The target is 4a-hydroxytetrahydrobiopterin dehydratase from Chloroflexota.

Target sequence: MSNPVDNWEIKDNRLYRKYEFSSFMDAINFINQVAEIADAMDHHPVIKNVYNTVEFELWSHDKNAITDSDYSLADSIEGLREEKNEF

Starting nanobody, numbered sequentially along the chain: QVQLQESGGGLVQSGGSLRLSCAASRNNNPLYYMGWYRQAPGNQRELVASILVLSAPDYVDSVKGRFTISRDIAENTVYLQMNSLNPEDTAVYYCKGRLRIRGKKLDYWGKGTQVTVSS

Predicted complex (target, then binder):
Amino acid sequence: MSNPVDNWEIKDNRLYRKYEFSSFMDAINFINQVAEIADAMDHHPVIKNVYNTVEFELWSHDKNAITDSDYSLADSIEGLREEKNEF
Amino acid sequence: QVQLQESGGGLVQSGGSLRLSCAASRNNNPLYYMGWYRQAPGNQRELVASILVLSAPDYVDSVKGRFTISRDIAENTVYLQMNSLNPEDTAVYYCKGRLRIRGKKLDYWGKGTQVTVSS
Repeated sequence: MSNPVDNWEIKDNRLYRKYEFSSFMDAINFINQVAEIADAMDHHPVIKNVYNTVEFELWSHDKNAITDSDYSLADSIEGLREEKNEF
Repeated sequence: QVQLQESGGGLVQSGGSLRLSCAASRNNNPLYYMGWYRQAPGNQRELVASILVLSAPDYVDSVKGRFTISRDIAENTVYLQMNSLNPEDTAVYYCKGRLRIRGKKLDYWGKGTQVTVSS
């Protein structure tokens, strides 16, 4: 399986990632950070939040495939998570 | 291959203010981390302020209350408002941005802008 972004997997031709947080509000704050990046890229994920967990699915709807934009968004999401852990 | 360009440096009297700007290439993904560093002659480059998307900024103690970092995510731009400047703030100020590409963390630096505070 070719997956250029660590901790992301390919499921049903989509990039998939699940994160867990210490609280609901931490999960929501992270979603808002991702939303800002996604809007700036004009490329948006499927987001599922249940309490302290957040799942992302990335694919390019117009191309019915995973594209470079999906990998770039996954990279940014991982980068945000990594920096949060280091503070 | 992100390109960062600083502007807004110059000469200012002690007690004065300057506003620095740093623009990144708009055709790149938004930088999830941006910051300002400075280097005075004979010293190592030090962090001044940094900011993530929608996070409280970080500041070095010596500038807290005087400097404010902010950013415009859509324009891929970061700002540093510097108030109550003193001669110890004299340095070349560098913009830093961070991306992750194919799982690899990459840091990009601007060429720097000179800030000189006269006594």

Every structure and every effect on binding described here was computed, not measured.

The first step, R98Y in the nanobody's CDR3, was expected to reduce affinity. The arginine had formed a salt bridge with the target's E83. Tyrosine could lie against that glutamate but had no charge to offer it, and the binder's K105 also lost its salt bridge to target E82. The starting design remained the incumbent, the best design so far.

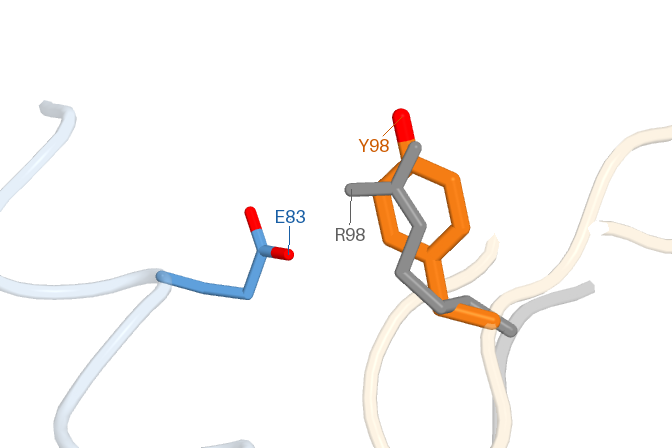
R98Y beside target E83, with the old side chain in gray, the new one in orange and the target's residues in blue. Only one of the repeated predictions is pictured each time, with dashes for its possible hydrogen bonds; a bond that most other predictions lack is treated as absent in the text.

Next came Y32P in CDR1 together with L52F in CDR2, and predicted affinity decreased. The tyrosine had rested on the target's G79, L80 and E83, whereas proline touched I37 and S76. Residue 52 traded target E83 and F87 for G79 and L80, moving onto surface the tyrosine had covered. The phenylalanine may have been a poor substitute there, but the two effects could not be separated.

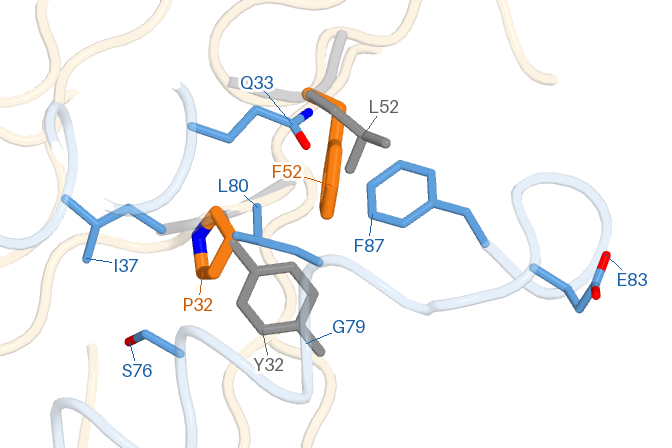
Y32P and L52F with target Q33, I37, S76, G79, L80, E83 and F87.

Combining L52N with the CDR3 mutation R100Y also lowered predicted affinity. The small, polar asparagine made no lasting contact where leucine had met the target's E83 and F87. R100 had stretched along target D75, E78 and G79 and paired with E82, but tyrosine kept only D75. The nanobody shifted, picking up contacts with target F87 while its V53 let go of Q33 and E36.

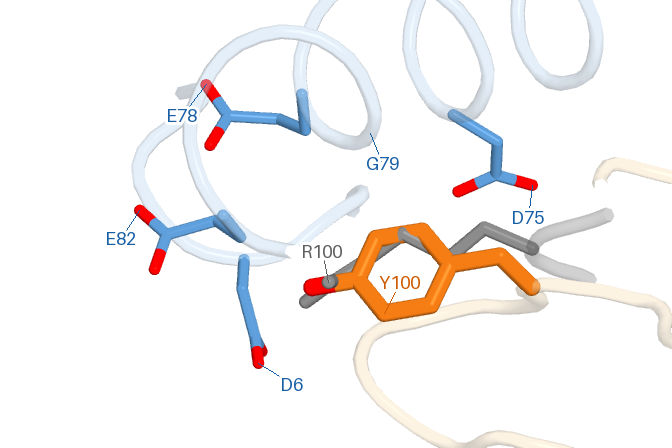
R100Y with target D6, D75, E78, G79 and E82.

The fourth step paired L52N with S55Y, both in CDR2, and was expected to weaken binding. Asparagine again found no stable partner. Serine had only grazed the target's Q33, and the larger tyrosine gained no firm hold. The pose moved, drawing the binder's Y32 away from target L80 and E83 toward E82. Both designs containing L52N had shifted, hinting that the leucine helped seat the nanobody.

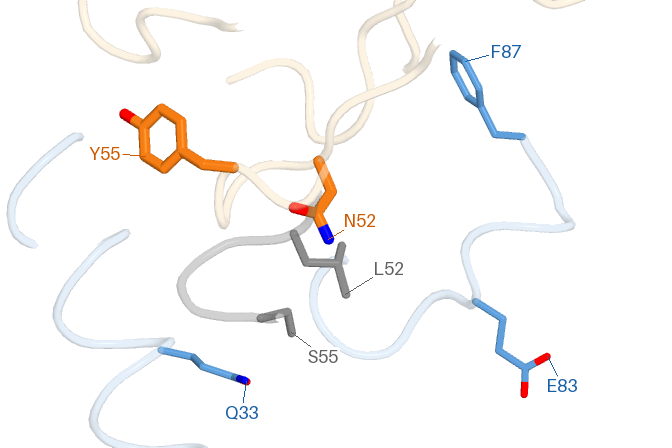
L52N and S55Y with target Q33, E83 and F87.

With P30A in CDR1 and R98G in CDR3, predicted affinity fell sharply. Proline had sat against a hydrophobic patch formed by the target's I37, A40 and M41, while R98 had supplied the salt bridge to E83. The mutant could not be placed on the target with confidence, so its contacts were unknown. Removing a rigid nonpolar ring and a charge pair together may have left too little to anchor it.

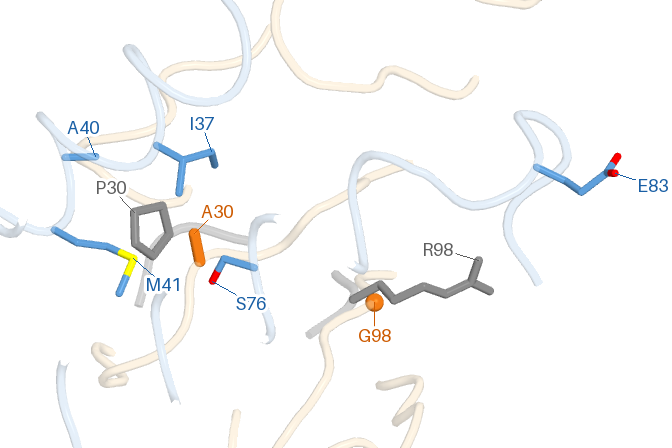
P30A and R98G with target I37, A40, M41, S76 and E83.

V53A, in CDR2, was expected to enhance affinity and gave a new incumbent. Valine had contacted the target's Q33, E36, I37 and L80. Alanine kept the first three, giving up L80 and a backbone hydrogen bond to Q33. In exchange, the neighboring L54 formed a backbone hydrogen bond to target E36, and the framework's I73 settled against the same glutamate. The smaller side chain probably let the loop sit more comfortably on this helix.

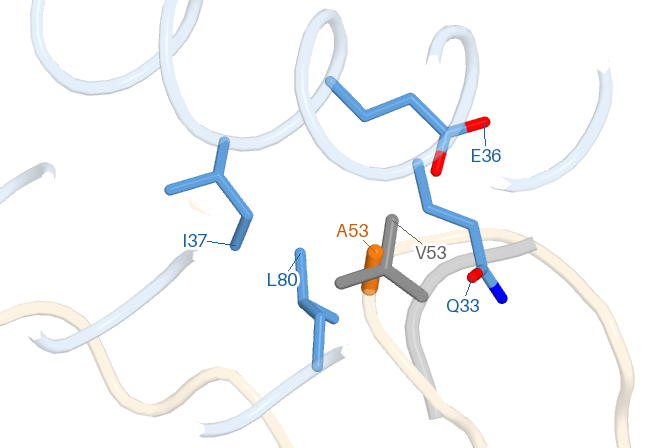
V53A with target Q33, E36, I37 and L80.

On that background, L54H brought a decrease in predicted affinity, and the leucine stayed. Histidine preserved both the backbone hydrogen bond and the packing with the target's E36, and the binder's R102 even gained contacts with D68 and Y71. The contacts did not account for the loss.

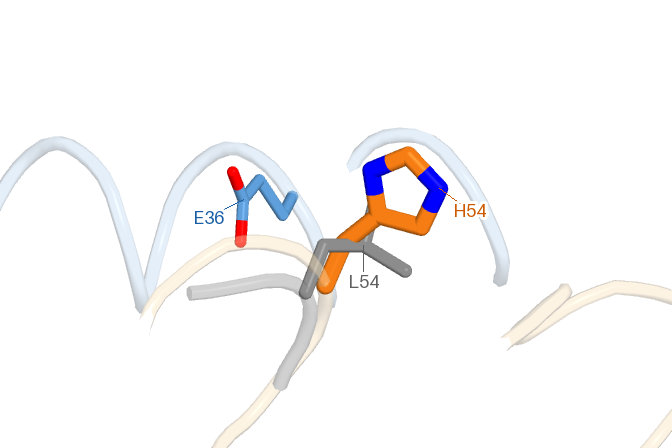
L54H beside target E36.

Swapping a positive charge for a negative one with R100D was expected to reduce affinity as well. Arginine had run along the target's D75 and E78 and formed a salt bridge with E82. The short aspartate reached only D75, placing a carboxylate among acidic residues that would likely repel it. New binder contacts with target F87 were evidently not enough to compensate.

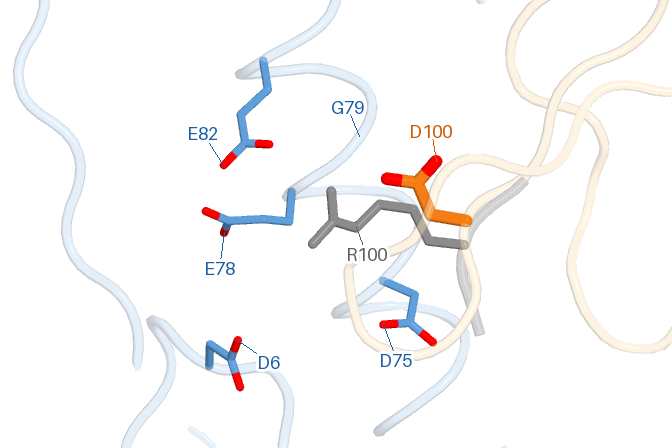
R100D with target D6, D75, E78, G79 and E82.

R102H, further along CDR3, left predicted affinity essentially unchanged and was not adopted. In the incumbent, this residue held the target's D75 through a backbone hydrogen bond, which histidine made equally well. Elsewhere, the binder's S55 switched its hydrogen bond from target Q33 to E36.

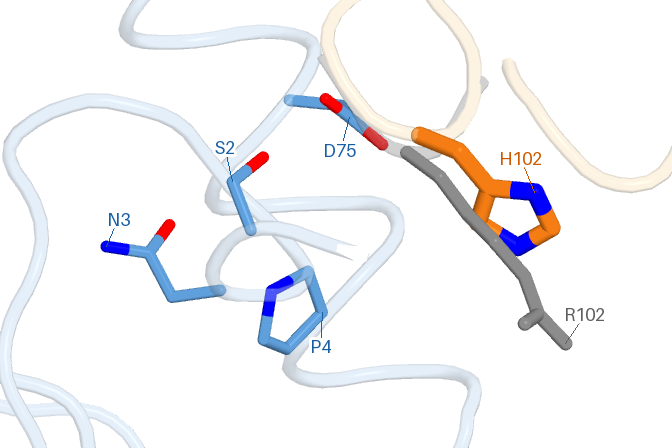
R102H with target S2, N3, P4 and D75.

The tenth step introduced two tryptophans, Y32W and L54W, and predicted affinity dropped steeply. Residue 32 kept the target's G79 but exchanged L80 and E83 for E82. Residue 54 spread across target Q33, E36, I37 and L80, losing its backbone hydrogen bond to E36. The pose shifted, and the binder's P30, L52 and A53 each lost a contact. One or both rings may have been too bulky for the existing fit.

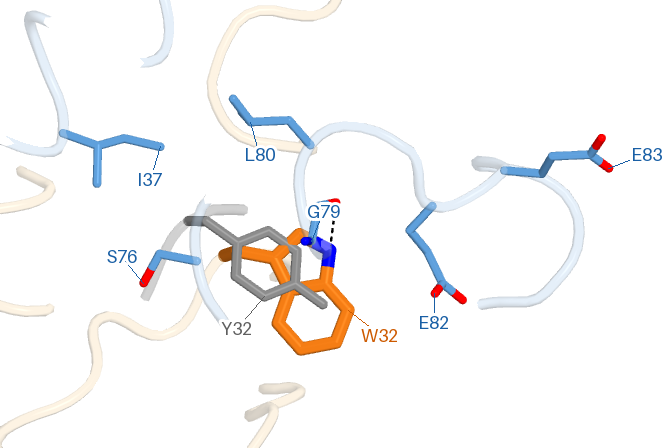
Y32W with target I37, S76, G79, L80, E82 and E83.

Predicted affinity increased with L54F plus the CDR3 mutation K105R, and both were carried forward. Phenylalanine retained the backbone hydrogen bond to the target's E36 and extended the packing to I37 and A40, a natural match for a nonpolar ring. The adjacent S55 also gained hydrogen bonds to E36. Lysine had no persistent partner in the incumbent, whereas arginine, with its broad charged tip, formed a salt bridge with target E82. Either mutation, or both, could have supplied the gain.

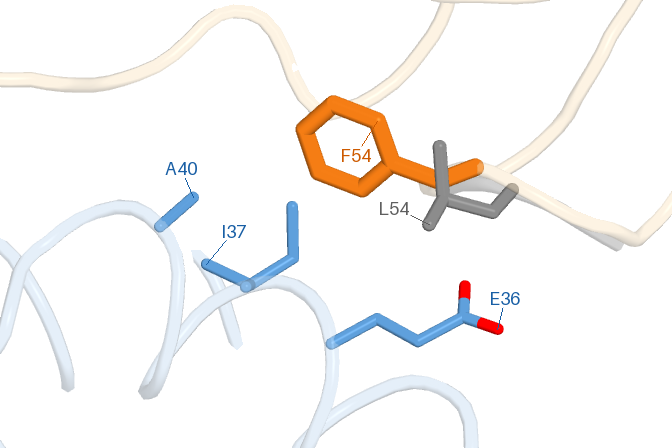
L54F with target E36, I37 and A40.

R102N made no appreciable difference to predicted affinity, so the incumbent kept its arginine. Asparagine maintained the backbone hydrogen bond to the target's D75, as histidine had. The main chain seemed to matter more here than the side chain.

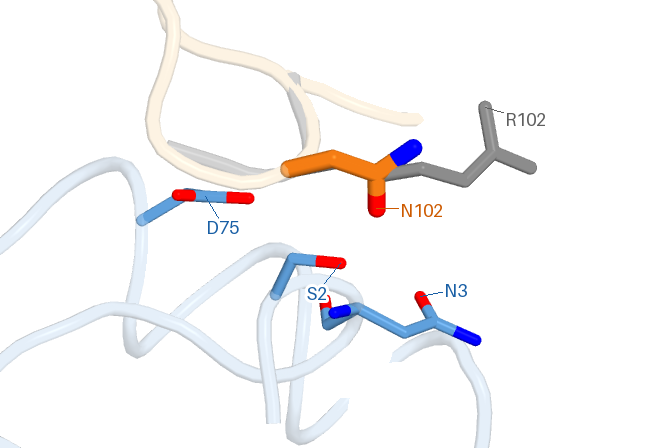
R102N with target S2, N3 and D75.

The CDR1 mutation Y33R was expected to enhance affinity and joined the incumbent. Tyrosine had only brushed the target's E83. Arginine donated a hydrogen bond to the backbone of E82 and lay against K84 and F87. The binder's Y32 moved from target L80 and E83 to hydrogen-bond with E82, and the framework's Y37 bonded to the backbone of F87. A long, positive side chain appeared well suited to the target's acidic C-terminal stretch.

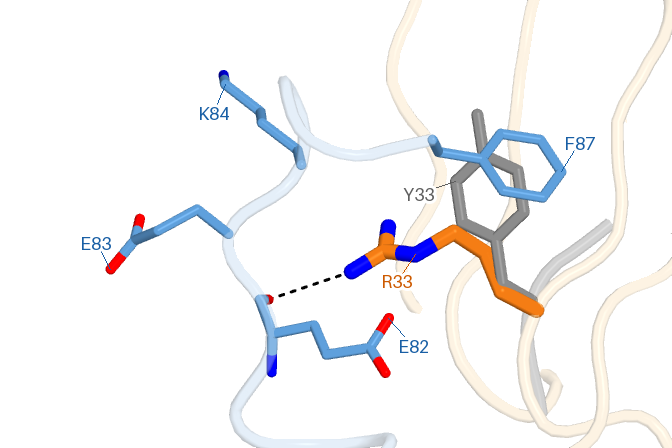
Y33R with target E82, E83, K84 and F87.

Changing R100G and G103A together in CDR3 reduced predicted affinity. Glycine scarcely reached the target's D75 and gave up the arginine's packing on E78 and salt bridge to E82. At position 103, alanine touched target D6, but the backbone hydrogen bond to D75 disappeared. The binder's R33 picked up a salt bridge to E82, apparently too little to offset the losses.

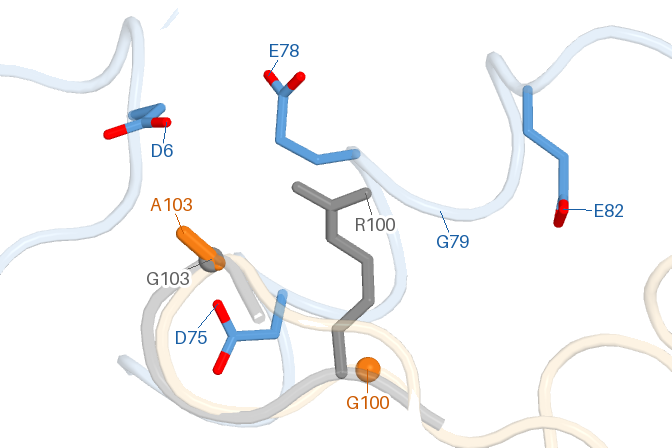
R100G and G103A with target D6, D75, E78, G79 and E82.

Y32R was expected to reduce affinity greatly. Tyrosine had covered the target's G79 and E82 and hydrogen-bonded to the latter, while the arginine variant yielded no reliable model of the complex. Glycine leaves an open patch on a helix, which a flat ring may fill better than a flexible, charged chain. Nearby acids alone did not make this a good place for arginine.

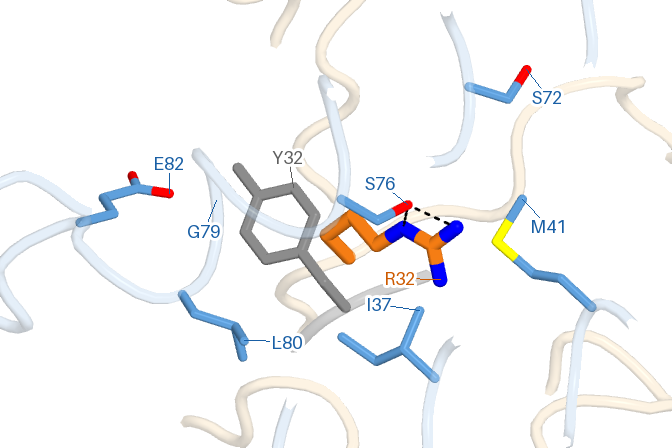
Y32R with target I37, M41, S72, S76, G79, L80 and E82.

After G35I, at the end of CDR1, predicted affinity decreased. Glycine had been just within reach of the target's F87, yet isoleucine made no consistent target contact. The binder's Y32 slid back to target L80 and E83, and both it and R33 lost their hydrogen bonds to E82. The branched side chain may have disturbed its neighbors.

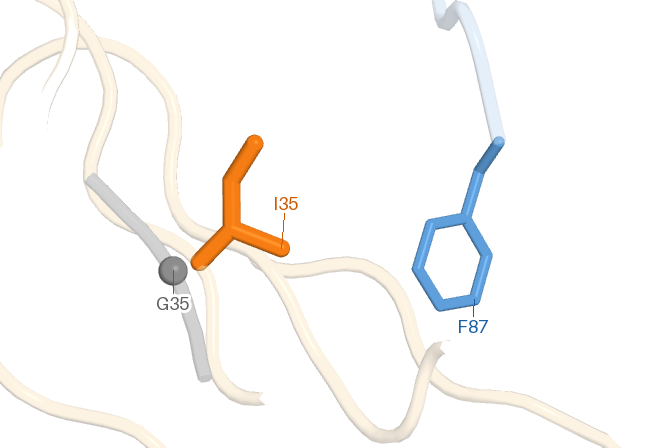
G35I near target F87.

N29H, also in CDR1, was about neutral for predicted affinity and was not retained. Asparagine had packed against the target's S72 and hydrogen-bonded to it, whereas histidine made only glancing contact. The binder's P30 regained target I37, which may have balanced the loss.

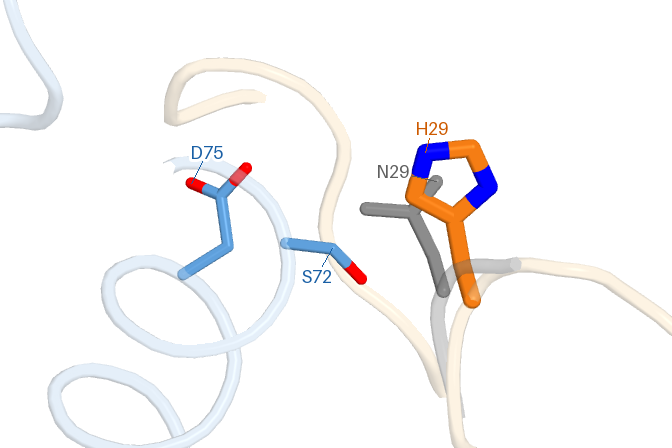
N29H with target S72 and D75.

The best design overall carried Y33R, V53A, L54F and K105R. Its predicted affinity was far higher than that of the starting nanobody, and its interface was modelled with confidence.

Final sequence: QVQLQESGGGLVQSGGSLRLSCAASRNNNPLYRMGWYRQAPGNQRELVASILAFSAPDYVDSVKGRFTISRDIAENTVYLQMNSLNPEDTAVYYCKGRLRIRGKRLDYWGKGTQVTVSS

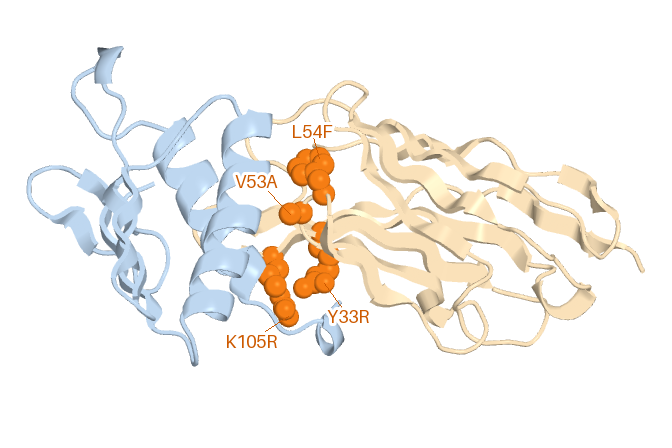
The final complex, with the target in pale blue, the nanobody in pale orange and the side chains that differ from the start as orange spheres.

Against this target, the predictions favor long, positive side chains aimed at the acidic surface around E82. The binder's R98, R100 and R105 all formed salt bridges with that glutamate, while R33 bonded to its backbone. Target F87 gathered contacts from R33, R98 and framework residues such as Y37 and L47. Target D75 was held by the backbone of binder residues 102 and 103, and position 102 tolerated different side chains.

On the target's helices, the predictions favor a close fit of mostly nonpolar residues: the binder's P30 on M41, Y32 over G79, L52 on L80, a small alanine at 53 against E36 and I37, and phenylalanine at 54 reaching I37 and A40. They argue against aspartate at binder position 100, tyrosine at 98, arginine at 32, histidine at 54 and isoleucine at 35. Asparagine at 52, tryptophans at 32 and 54, and alanine at 30 with glycine at 98 also look best avoided, though those were judged only in combinations.